# Reading mutations in a minibinder for a phage tail assembly chaperone

The starting design is a 63-residue minibinder that lays two helices against a phage tail assembly chaperone from Acinetobacter, or possibly one domain of it.

Target sequence: MAKTKEQAVNAESIKKFNLQDIAKGALVGSIRNLPVEFYHDGEKVSVDIRVKQLPYKVTEPLFTRLNKGEDVVAEWLSLTLVNDEGDIYLTKEQVDEYFTQSLAGAIFNVVTGLEAVAKDKQGKLN

Starting design: SAEILRERFRASAIAMSRMIKRSSDPEERAFLREQYQRVLRAFLAAGISAEEARRTWDELWAQ

Co-folded model of the target and the binder:
């Protein structure tokens, strides 16, 4: 009983990094598994996506280009969506050709963290 | 900062307006509009101006 609780607490412990490992790329390239709901054929449906963490030096220019009117969504998704092996497996052209607008839109909001960014600021103020 | 918040909102509005305009399926368009409304509500709660948000959307939609 006590050892099981201790192991569970240790398994739930906040993962620690050190800055030397971060400087060698320990954070960039980490993968999140997320469910995404979208619309298809009259139904709300779901897909699980795997999102590889991009460095801010890549994402900040993408936001800038988007704000200037460039269509960067397919490029952005092609850089960040990975398969079960953790590898990039979609080209910009494949996203353009095979993702519906509802799928692309739903994934984009999750990948960019736009809703989470607004929530985080609101929660910080509370 | 407020400027960063507005920039991020505008990025979402650009992407969402474009995706909605490109969709020919009325049910898909309704879903995308619902997704935009969720994001908009979060940004309004975070403090962006409702008037500026509406103007931004109207400008983007008119393009």
């Amino acid at each position: 009983m006590a050892k099981t609780k201790e192991q569970a607490v240790n398994a739930e412990s906040i993962k620690k990094f050190n800055l030397q490992d971060i400087a060698k790329g320990a954070l960039v390239g980490s993968i999140r598994n997320l469910p995404v709901e979208f619309y298809h054929d009259g139904e709300k449906v779901s897909v699980d996506i795997r999102v590889k963490q991009l460095p801010y030096k890549v994402t900040e220019p993408l936001f800038t280009r988007l704000n200037k009117g460039e269509d960067v969504v397919a490029e952005w998704l092609s850089l960040t969506l990975v398969n079960d092996e953790g590898d990039i497996y979609l080209t910009k052209e494949q996203v353009d050709e095979y993702f519906t607008q509802s799928l692309a839109g739903a994934i984009f909001n999750v990948v960019t963290g736009l809703e989470a960014v607004a929530k985080d600021k609101q929660g910080k103020l509370n | 900062s407020a400027e960063i918040l507005r920039e991020r909102f505008r990025a979402s509005a650009i992407a969402m307006s474009r995706m909605i305009k490109r969709s020919s399926d009325p049910e898909e368009r309704a879903f995308l509009r619902e997704q935009y409304q969720r994001v908009l509500r979060a940004f309004l709660a975070a403090g962006i101006s409702a008037e500026e948000a509406r103007r931004t959307w109207d400008e983007l939609w008119a393009q």

On binder helix 1, A11, I14, A15 and M19 cover a largely hydrophobic surface that includes target F63, L66, V73 and F108. Flanking them, binder R8 and R22 form salt bridges with target E60 and D71. On helix 2, binder E27, E28, F31 and L32 gather around target Y39 and S102, while binder R38 pairs with target E115.

All structures and outcomes here are computed: a predicted interface score, rather than an experiment, decides each comparison. Every mutation is in the binder and is made on the running best.

## Step 1: D25E

Q: What does D25E do by lengthening an acid in the loop between the helices?

A: The score is about level, so the starting design stays. The aspartate only grazes target Y39, and glutamate finds no lasting partner. Binder E27 loses its hydrogen bond to that tyrosine, while new packing appears at target L114 and A118.

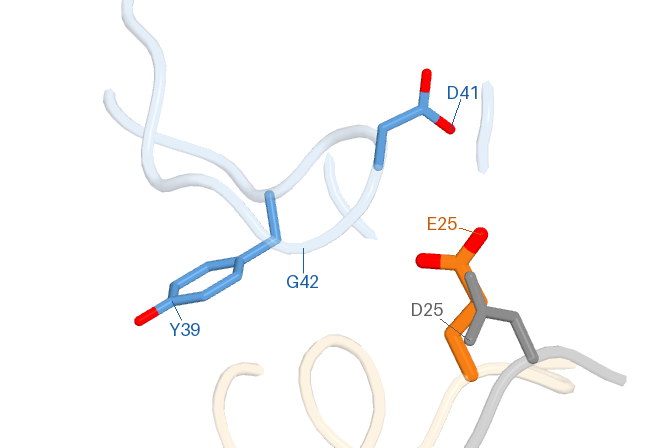
D25E near target Y39, D41 and G42, with the old side chain gray, the new one orange and target residues blue. Each close-up shows one of several predicted models, with close polar atoms joined by dashes; a bond that most other predictions lack is treated as absent in the text.

## Step 2: I14Y

Q: How does helix 1 take an aromatic ring with I14Y?

A: The modelled interface deteriorates. Isoleucine rests against target L66 and N67, whereas the tyrosine variant cannot be placed with confidence. The ring may be too bulky, but there are no reliable contacts to confirm it.

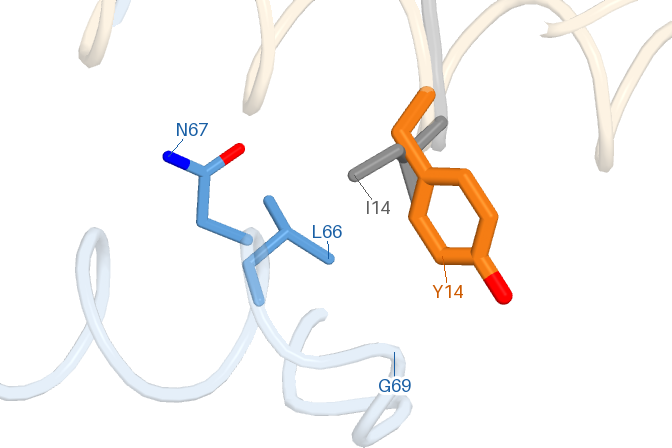
I14Y beside target L66, N67 and G69.

## Step 3: R38Q

Q: What happens when R38Q removes a positive charge from helix 2?

A: It is predicted to diminish binding. The salt bridge to target E115 disappears, and the shorter, neutral glutamine holds no steady contact. A new hydrogen bond from binder E7 to target T64 apparently does not compensate.

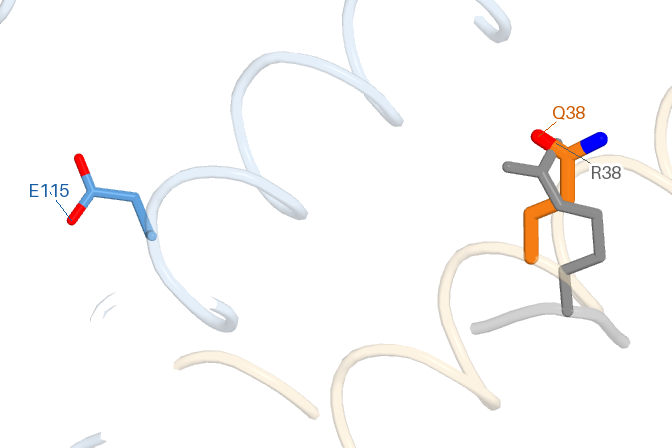
R38Q with target E115.

## Step 4: E27G

Q: E27G strips a side chain from the beginning of helix 2. What follows?

A: The modelled interface improves greatly, making this the running best. Glutamate packs and hydrogen-bonds with target Y39, which glycine scarcely reaches. However, binder D25 now leans on that tyrosine, binder E28 gains a hydrogen bond to target S102, and binder F31 meets target A106. Removing one side chain may let its neighbours settle closer.

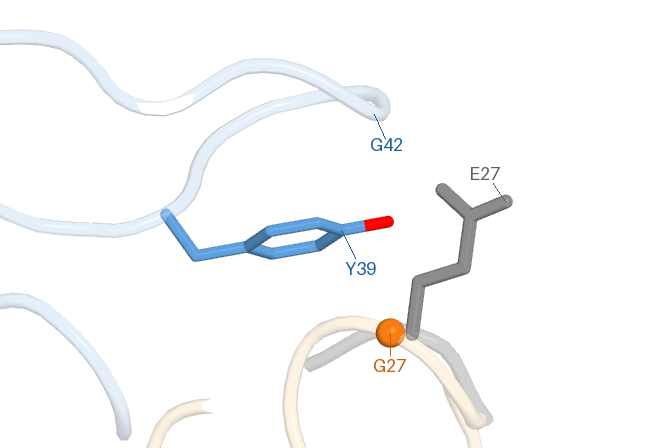
E27G near target Y39 and G42.

## Step 5: R8N

Q: What comes of R8N, a short amide for an arginine early in helix 1?

A: The variant is inferior by the score. Arginine pairs with target E60 and lies against target F63; asparagine gives up both and touches target L114 instead. Reach and charge probably both matter here.

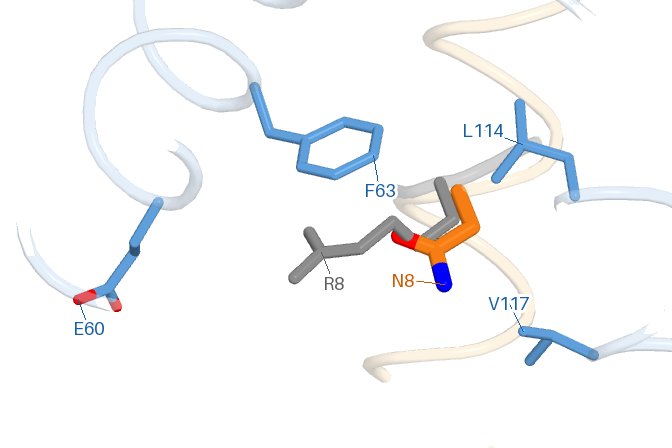
R8N among target E60, F63, L114 and V117.

## Step 6: E7R

Q: Does reversing a helix 1 charge with E7R make a difference?

A: Predicted binding is essentially unchanged, and E7 stays. Arginine removes a like-charge pairing with target E60, to no evident benefit. The hydrogen bond to target N67 survives, as it uses the binder's backbone.

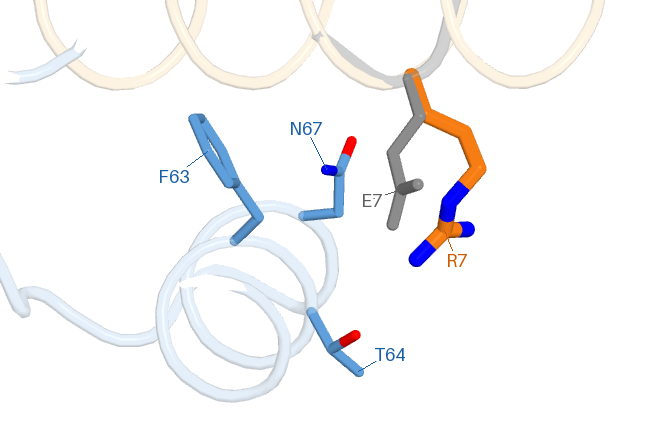
E7R beside target F63, T64 and N67.

## Step 7: R38E

Q: And the opposite reversal on helix 2, R38E?

A: The modelled interface deteriorates. In the running best, arginine only brushes target E115, and glutamate makes no steady contact. Taken with R38Q, this suggests that a positive charge near that target acid helps even without a firm salt bridge.

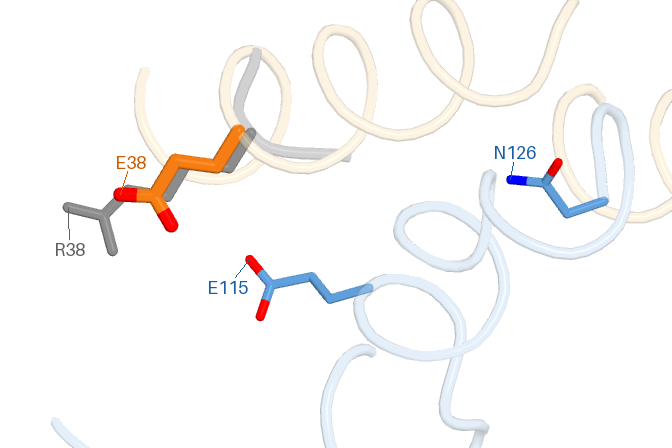
R38E with target E115 and N126.

## Step 8: E7S

Q: How does a small hydroxyl group fare on helix 1 in E7S?

A: It scores much like the running best and is not kept. Serine retains the backbone hydrogen bond to target N67, adds one from its side chain, and removes the acid near target E60. An exposed hydrogen bond may be worth little, since water can supply the same.

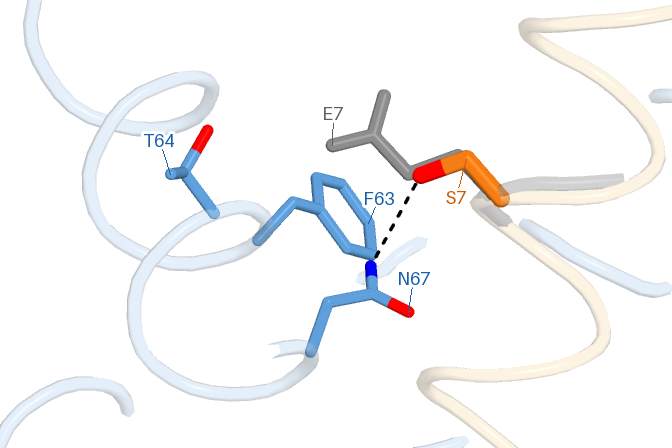
E7S beside target F63, T64 and N67.

## Step 9: I14W/R22N

Q: I14W/R22N enlarges one helix 1 residue and shortens another. What is the net effect?

A: The pair is predicted to diminish binding sharply. Tryptophan keeps target L66 but shifts from target N67 to G69. Asparagine loses the salt bridge to target D71 and hardly reaches target Q101. Binder R18 and E28 also lose hydrogen bonds. Either mutation, or both, could be responsible.

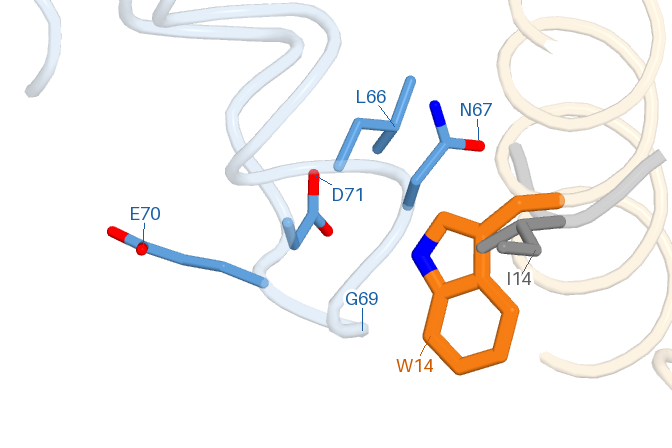
I14W among target L66, N67, G69 and D71.

## Step 10: I14G

Q: What if I14G leaves this helix 1 position with no side chain?

A: The design is far inferior by the score. Packing against target L66 and N67 vanishes, and binder R18 loses its hydrogen bond to the backbone of target G69. Glycine probably leaves a gap and may loosen the middle of the helix.

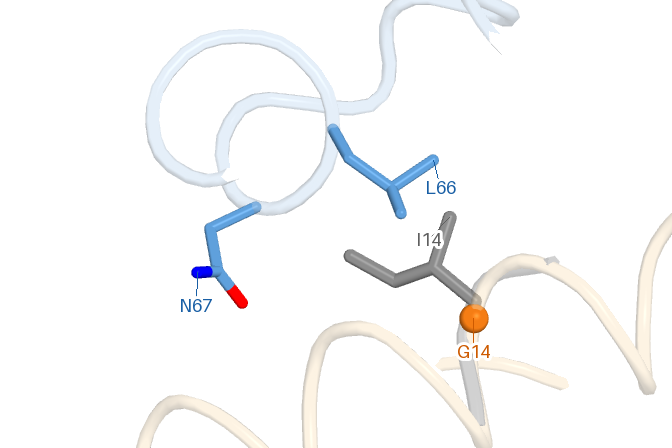
I14G facing target L66 and N67.

## Step 11: E7Q

Q: E7Q keeps the size of this helix 1 residue but drops its charge. Does that register?

A: The modelled interface holds steady, and the running best stands. The like charge near target E60 goes and the backbone bond to target N67 remains, again suggesting that any repulsion costs little.

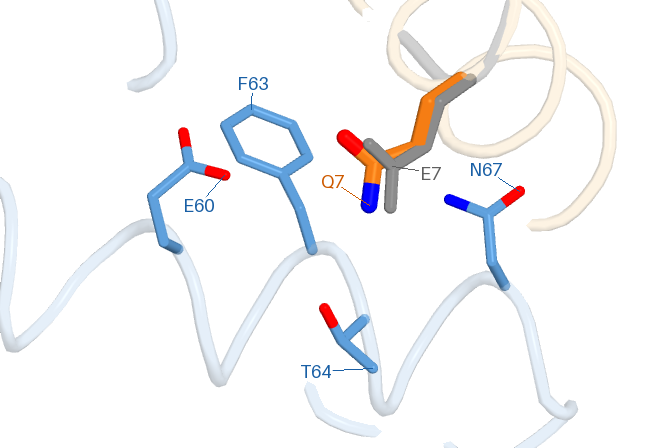
E7Q near target E60, F63, T64 and N67.

## Step 12: R10Y/I14L

Q: How does helix 1 respond to R10Y/I14L, a ring plus an isomer of isoleucine?

A: The modelled interface deteriorates. Leucine still covers target L66 and N67, but tyrosine merely rests on target N67, where arginine hydrogen-bonds to both side chain and backbone. Those lost bonds are a plausible cause, though leucine's different shape cannot be excluded.

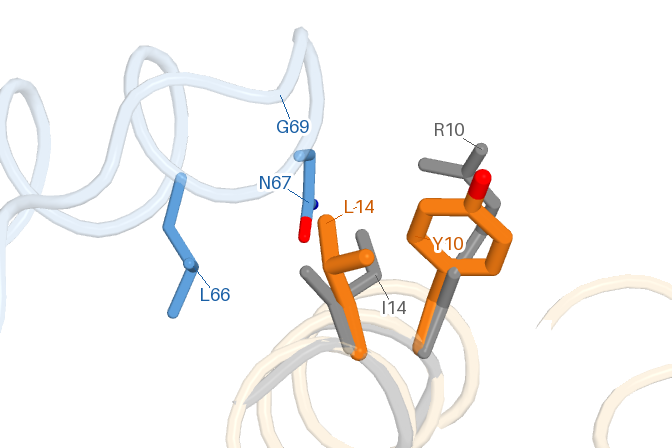
R10Y/I14L against target L66, N67 and G69.

## Step 13: M16F/M19F

Q: What results when M16F/M19F turns two helix 1 methionines into phenylalanines?

A: The pair is predicted to boost binding and joins the running best. Binder M16 only skims target N109, while F16 packs against it and target G105. Binder F19 keeps methionine's contacts with target V73, Q101, A104 and G105 and adds target F108. The salt bridge from binder R38 to target E115 also returns. Rigid rings may cover this surface more fully, although neither mutation is tested alone.

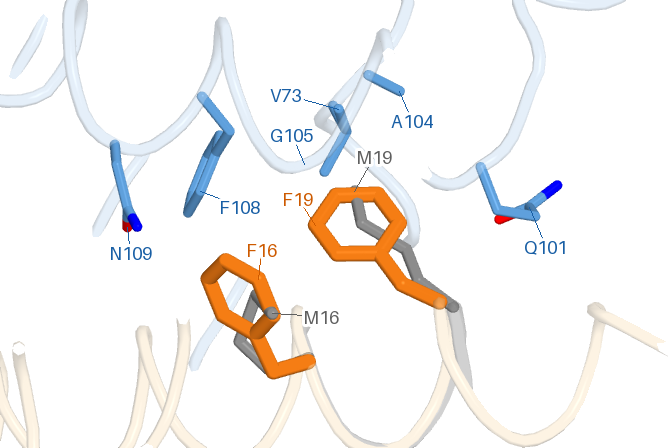
M16F/M19F with target V73, Q101, A104, G105, F108 and N109.

## Step 14: E28M/F31Y

Q: On helix 2, E28M/F31Y removes an acid and adds a hydroxyl. How does the trade go?

A: By the score, it is inferior. Methionine stays against target Y39 and S102 but lacks glutamate's hydrogen bonds to target Q101 and S102. Tyrosine gains a bond to the backbone of target E37 and loses contact with target A106. The missing polar network may explain the decline, but the two effects are not separated.

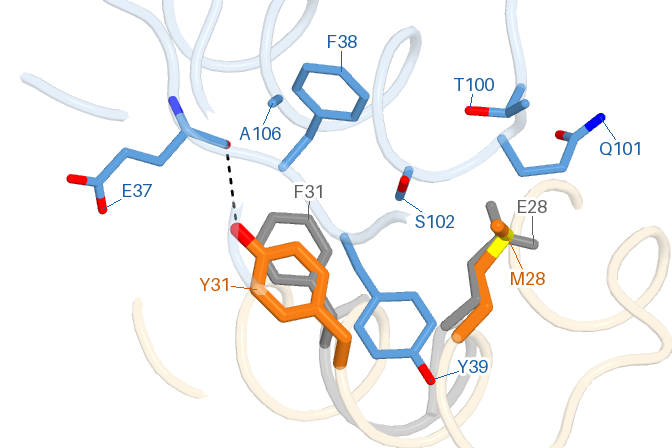
E28M/F31Y among target E37, Y39, Q101, S102 and A106.

## Step 15: E28D/F43I

Q: What about trimming two helix 2 residues with E28D/F43I?

A: Predicted binding stays about where it is, and neither is adopted. Aspartate keeps a hydrogen bond to target S102 but loses those to the target backbone. Isoleucine touches target L114, as phenylalanine does. New packing by binder A42 and A46 on target E115 and A118 may offset the losses.

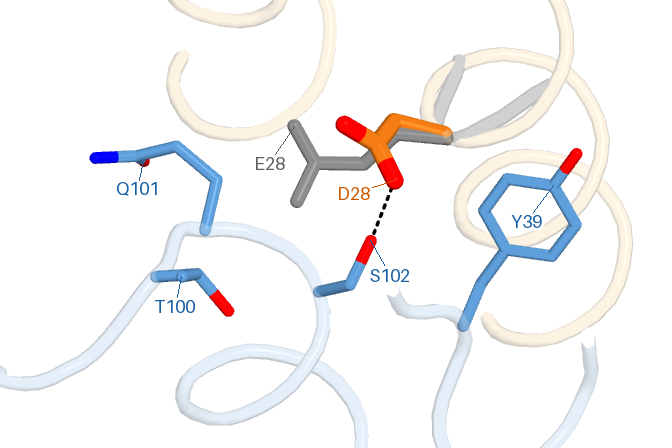
E28D near target Y39, Q101 and S102.

## Step 16: E7S

Q: How does E7S behave now that helix 1 carries F16 and F19?

A: Again the score hardly moves, so E7 remains. Serine adds the same hydrogen bond to target N67 and removes the same charge near target E60 as before.

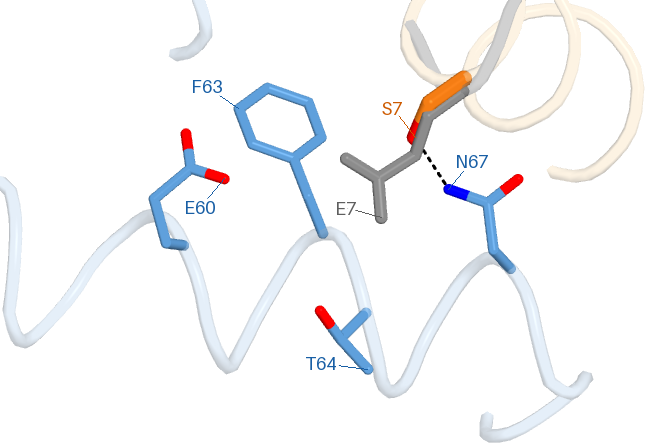
E7S with target E60, F63, T64 and N67.

## Step 17: F19T

Q: What does a small, polar residue do late in helix 1, as in F19T?

A: The modelled interface deteriorates severely. Threonine reaches only target Q101, giving up target V73, A104, G105 and F108, and binder F16 also slips off target G105. This single mutation points to a need for a large hydrophobic side chain at position 19.

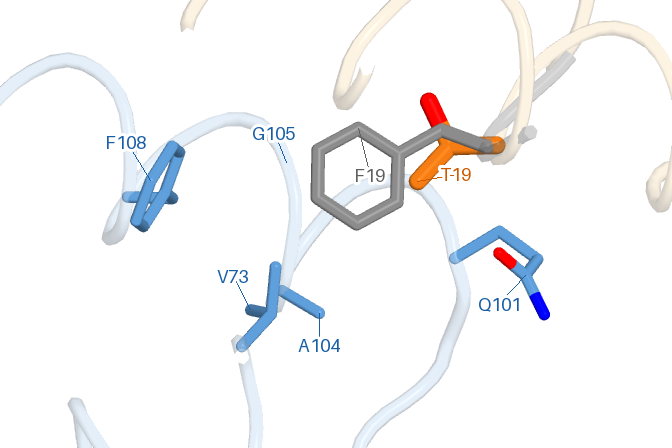
F19T facing target V73, Q101, A104, G105 and F108.

## Step 18: S12R

Q: S12R puts a long, charged side chain in the middle of helix 1. How does it fare?

A: It is superior by the score and becomes the running best. Serine makes only glancing contact with target L114. Arginine lies along target F63 and hydrogen-bonds to the side chain and backbone of target T112, so its hydrocarbon stem and polar tip both seem useful. Binder A42 and F43 gain packing on target L114 and V117, although binder R38 loses its salt bridge.

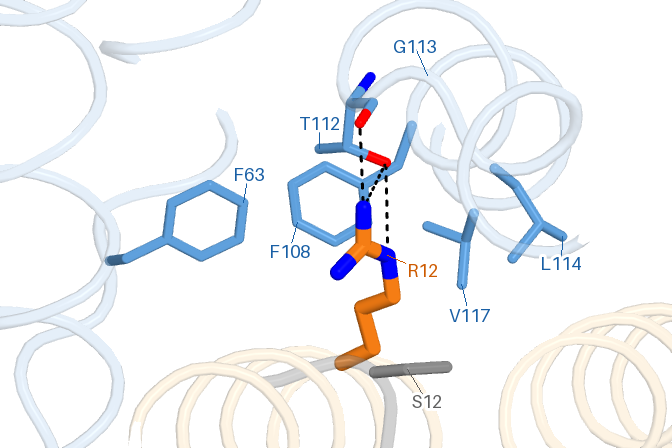
S12R among target F63, F108, T112 and L114.

## Step 19: E7K/F31L

Q: E7K/F31L reverses a charge on helix 1 and removes a ring from helix 2. What changes?

A: The modelled interface comes out about even, and the pair is not kept. Lysine preserves the backbone bond to target N67. Leucine holds target F38 and Y39 but exchanges target S102 and A106 for K44. Binder Q35 picks up backbone bonds to the two vacated residues while losing a bond to target N109, perhaps balancing the change.

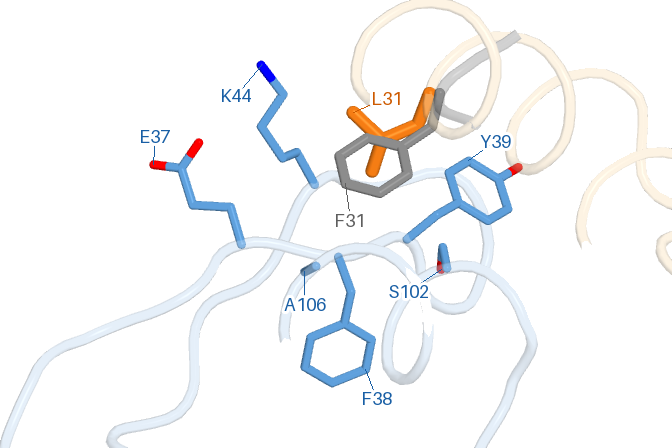
F31L near target F38, Y39, K44, S102 and A106.

## The resulting design: S12R/M16F/M19F/E27G

The overall best comes from step 18 and carries E27G, M16F/M19F and S12R. It is far superior to the start by the score, and its interface is predicted with confidence.

Final design: SAEILRERFRARAIAFSRFIKRSSDPGERAFLREQYQRVLRAFLAAGISAEEARRTWDELWAQ

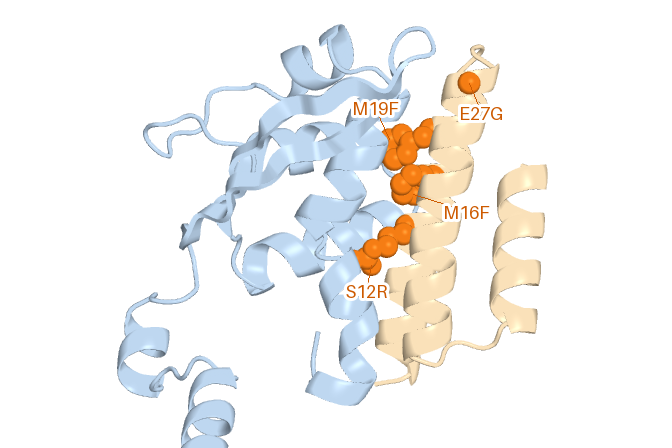
The whole final complex, with the target pale blue, the binder pale orange and the side chains that differ from the start as orange spheres.

## What this target wants from a binder

The predictions favor a hydrophobic centre on binder helix 1. Position 19 suits a large nonpolar side chain over target V73, A104, G105 and F108, with phenylalanines at 16 and 19 the best combination tried. Position 14 suits isoleucine against target L66 and N67.

Around that centre, the favored design uses arginines: binder R8 for target E60 and F63, and binder R12 for target F63 and T112. Binder R10 and R22, facing target N67 and D71, also look worth keeping, though each is changed only in a pair.

On helix 2, the predictions favor glycine at 27, an acid at 28 that can hydrogen-bond to target S102, a hydrophobic residue at 31 against target F38 and Y39, and arginine at 38 near target E115. Binder position 7 accepts every side chain tried, probably because its lasting contact comes from the backbone.

The changes to avoid, by these predictions, are glycine or tyrosine at binder position 14, a small polar residue at 19, and replacement of the arginines at 8 and 38 with shorter side chains that lack their positive charge.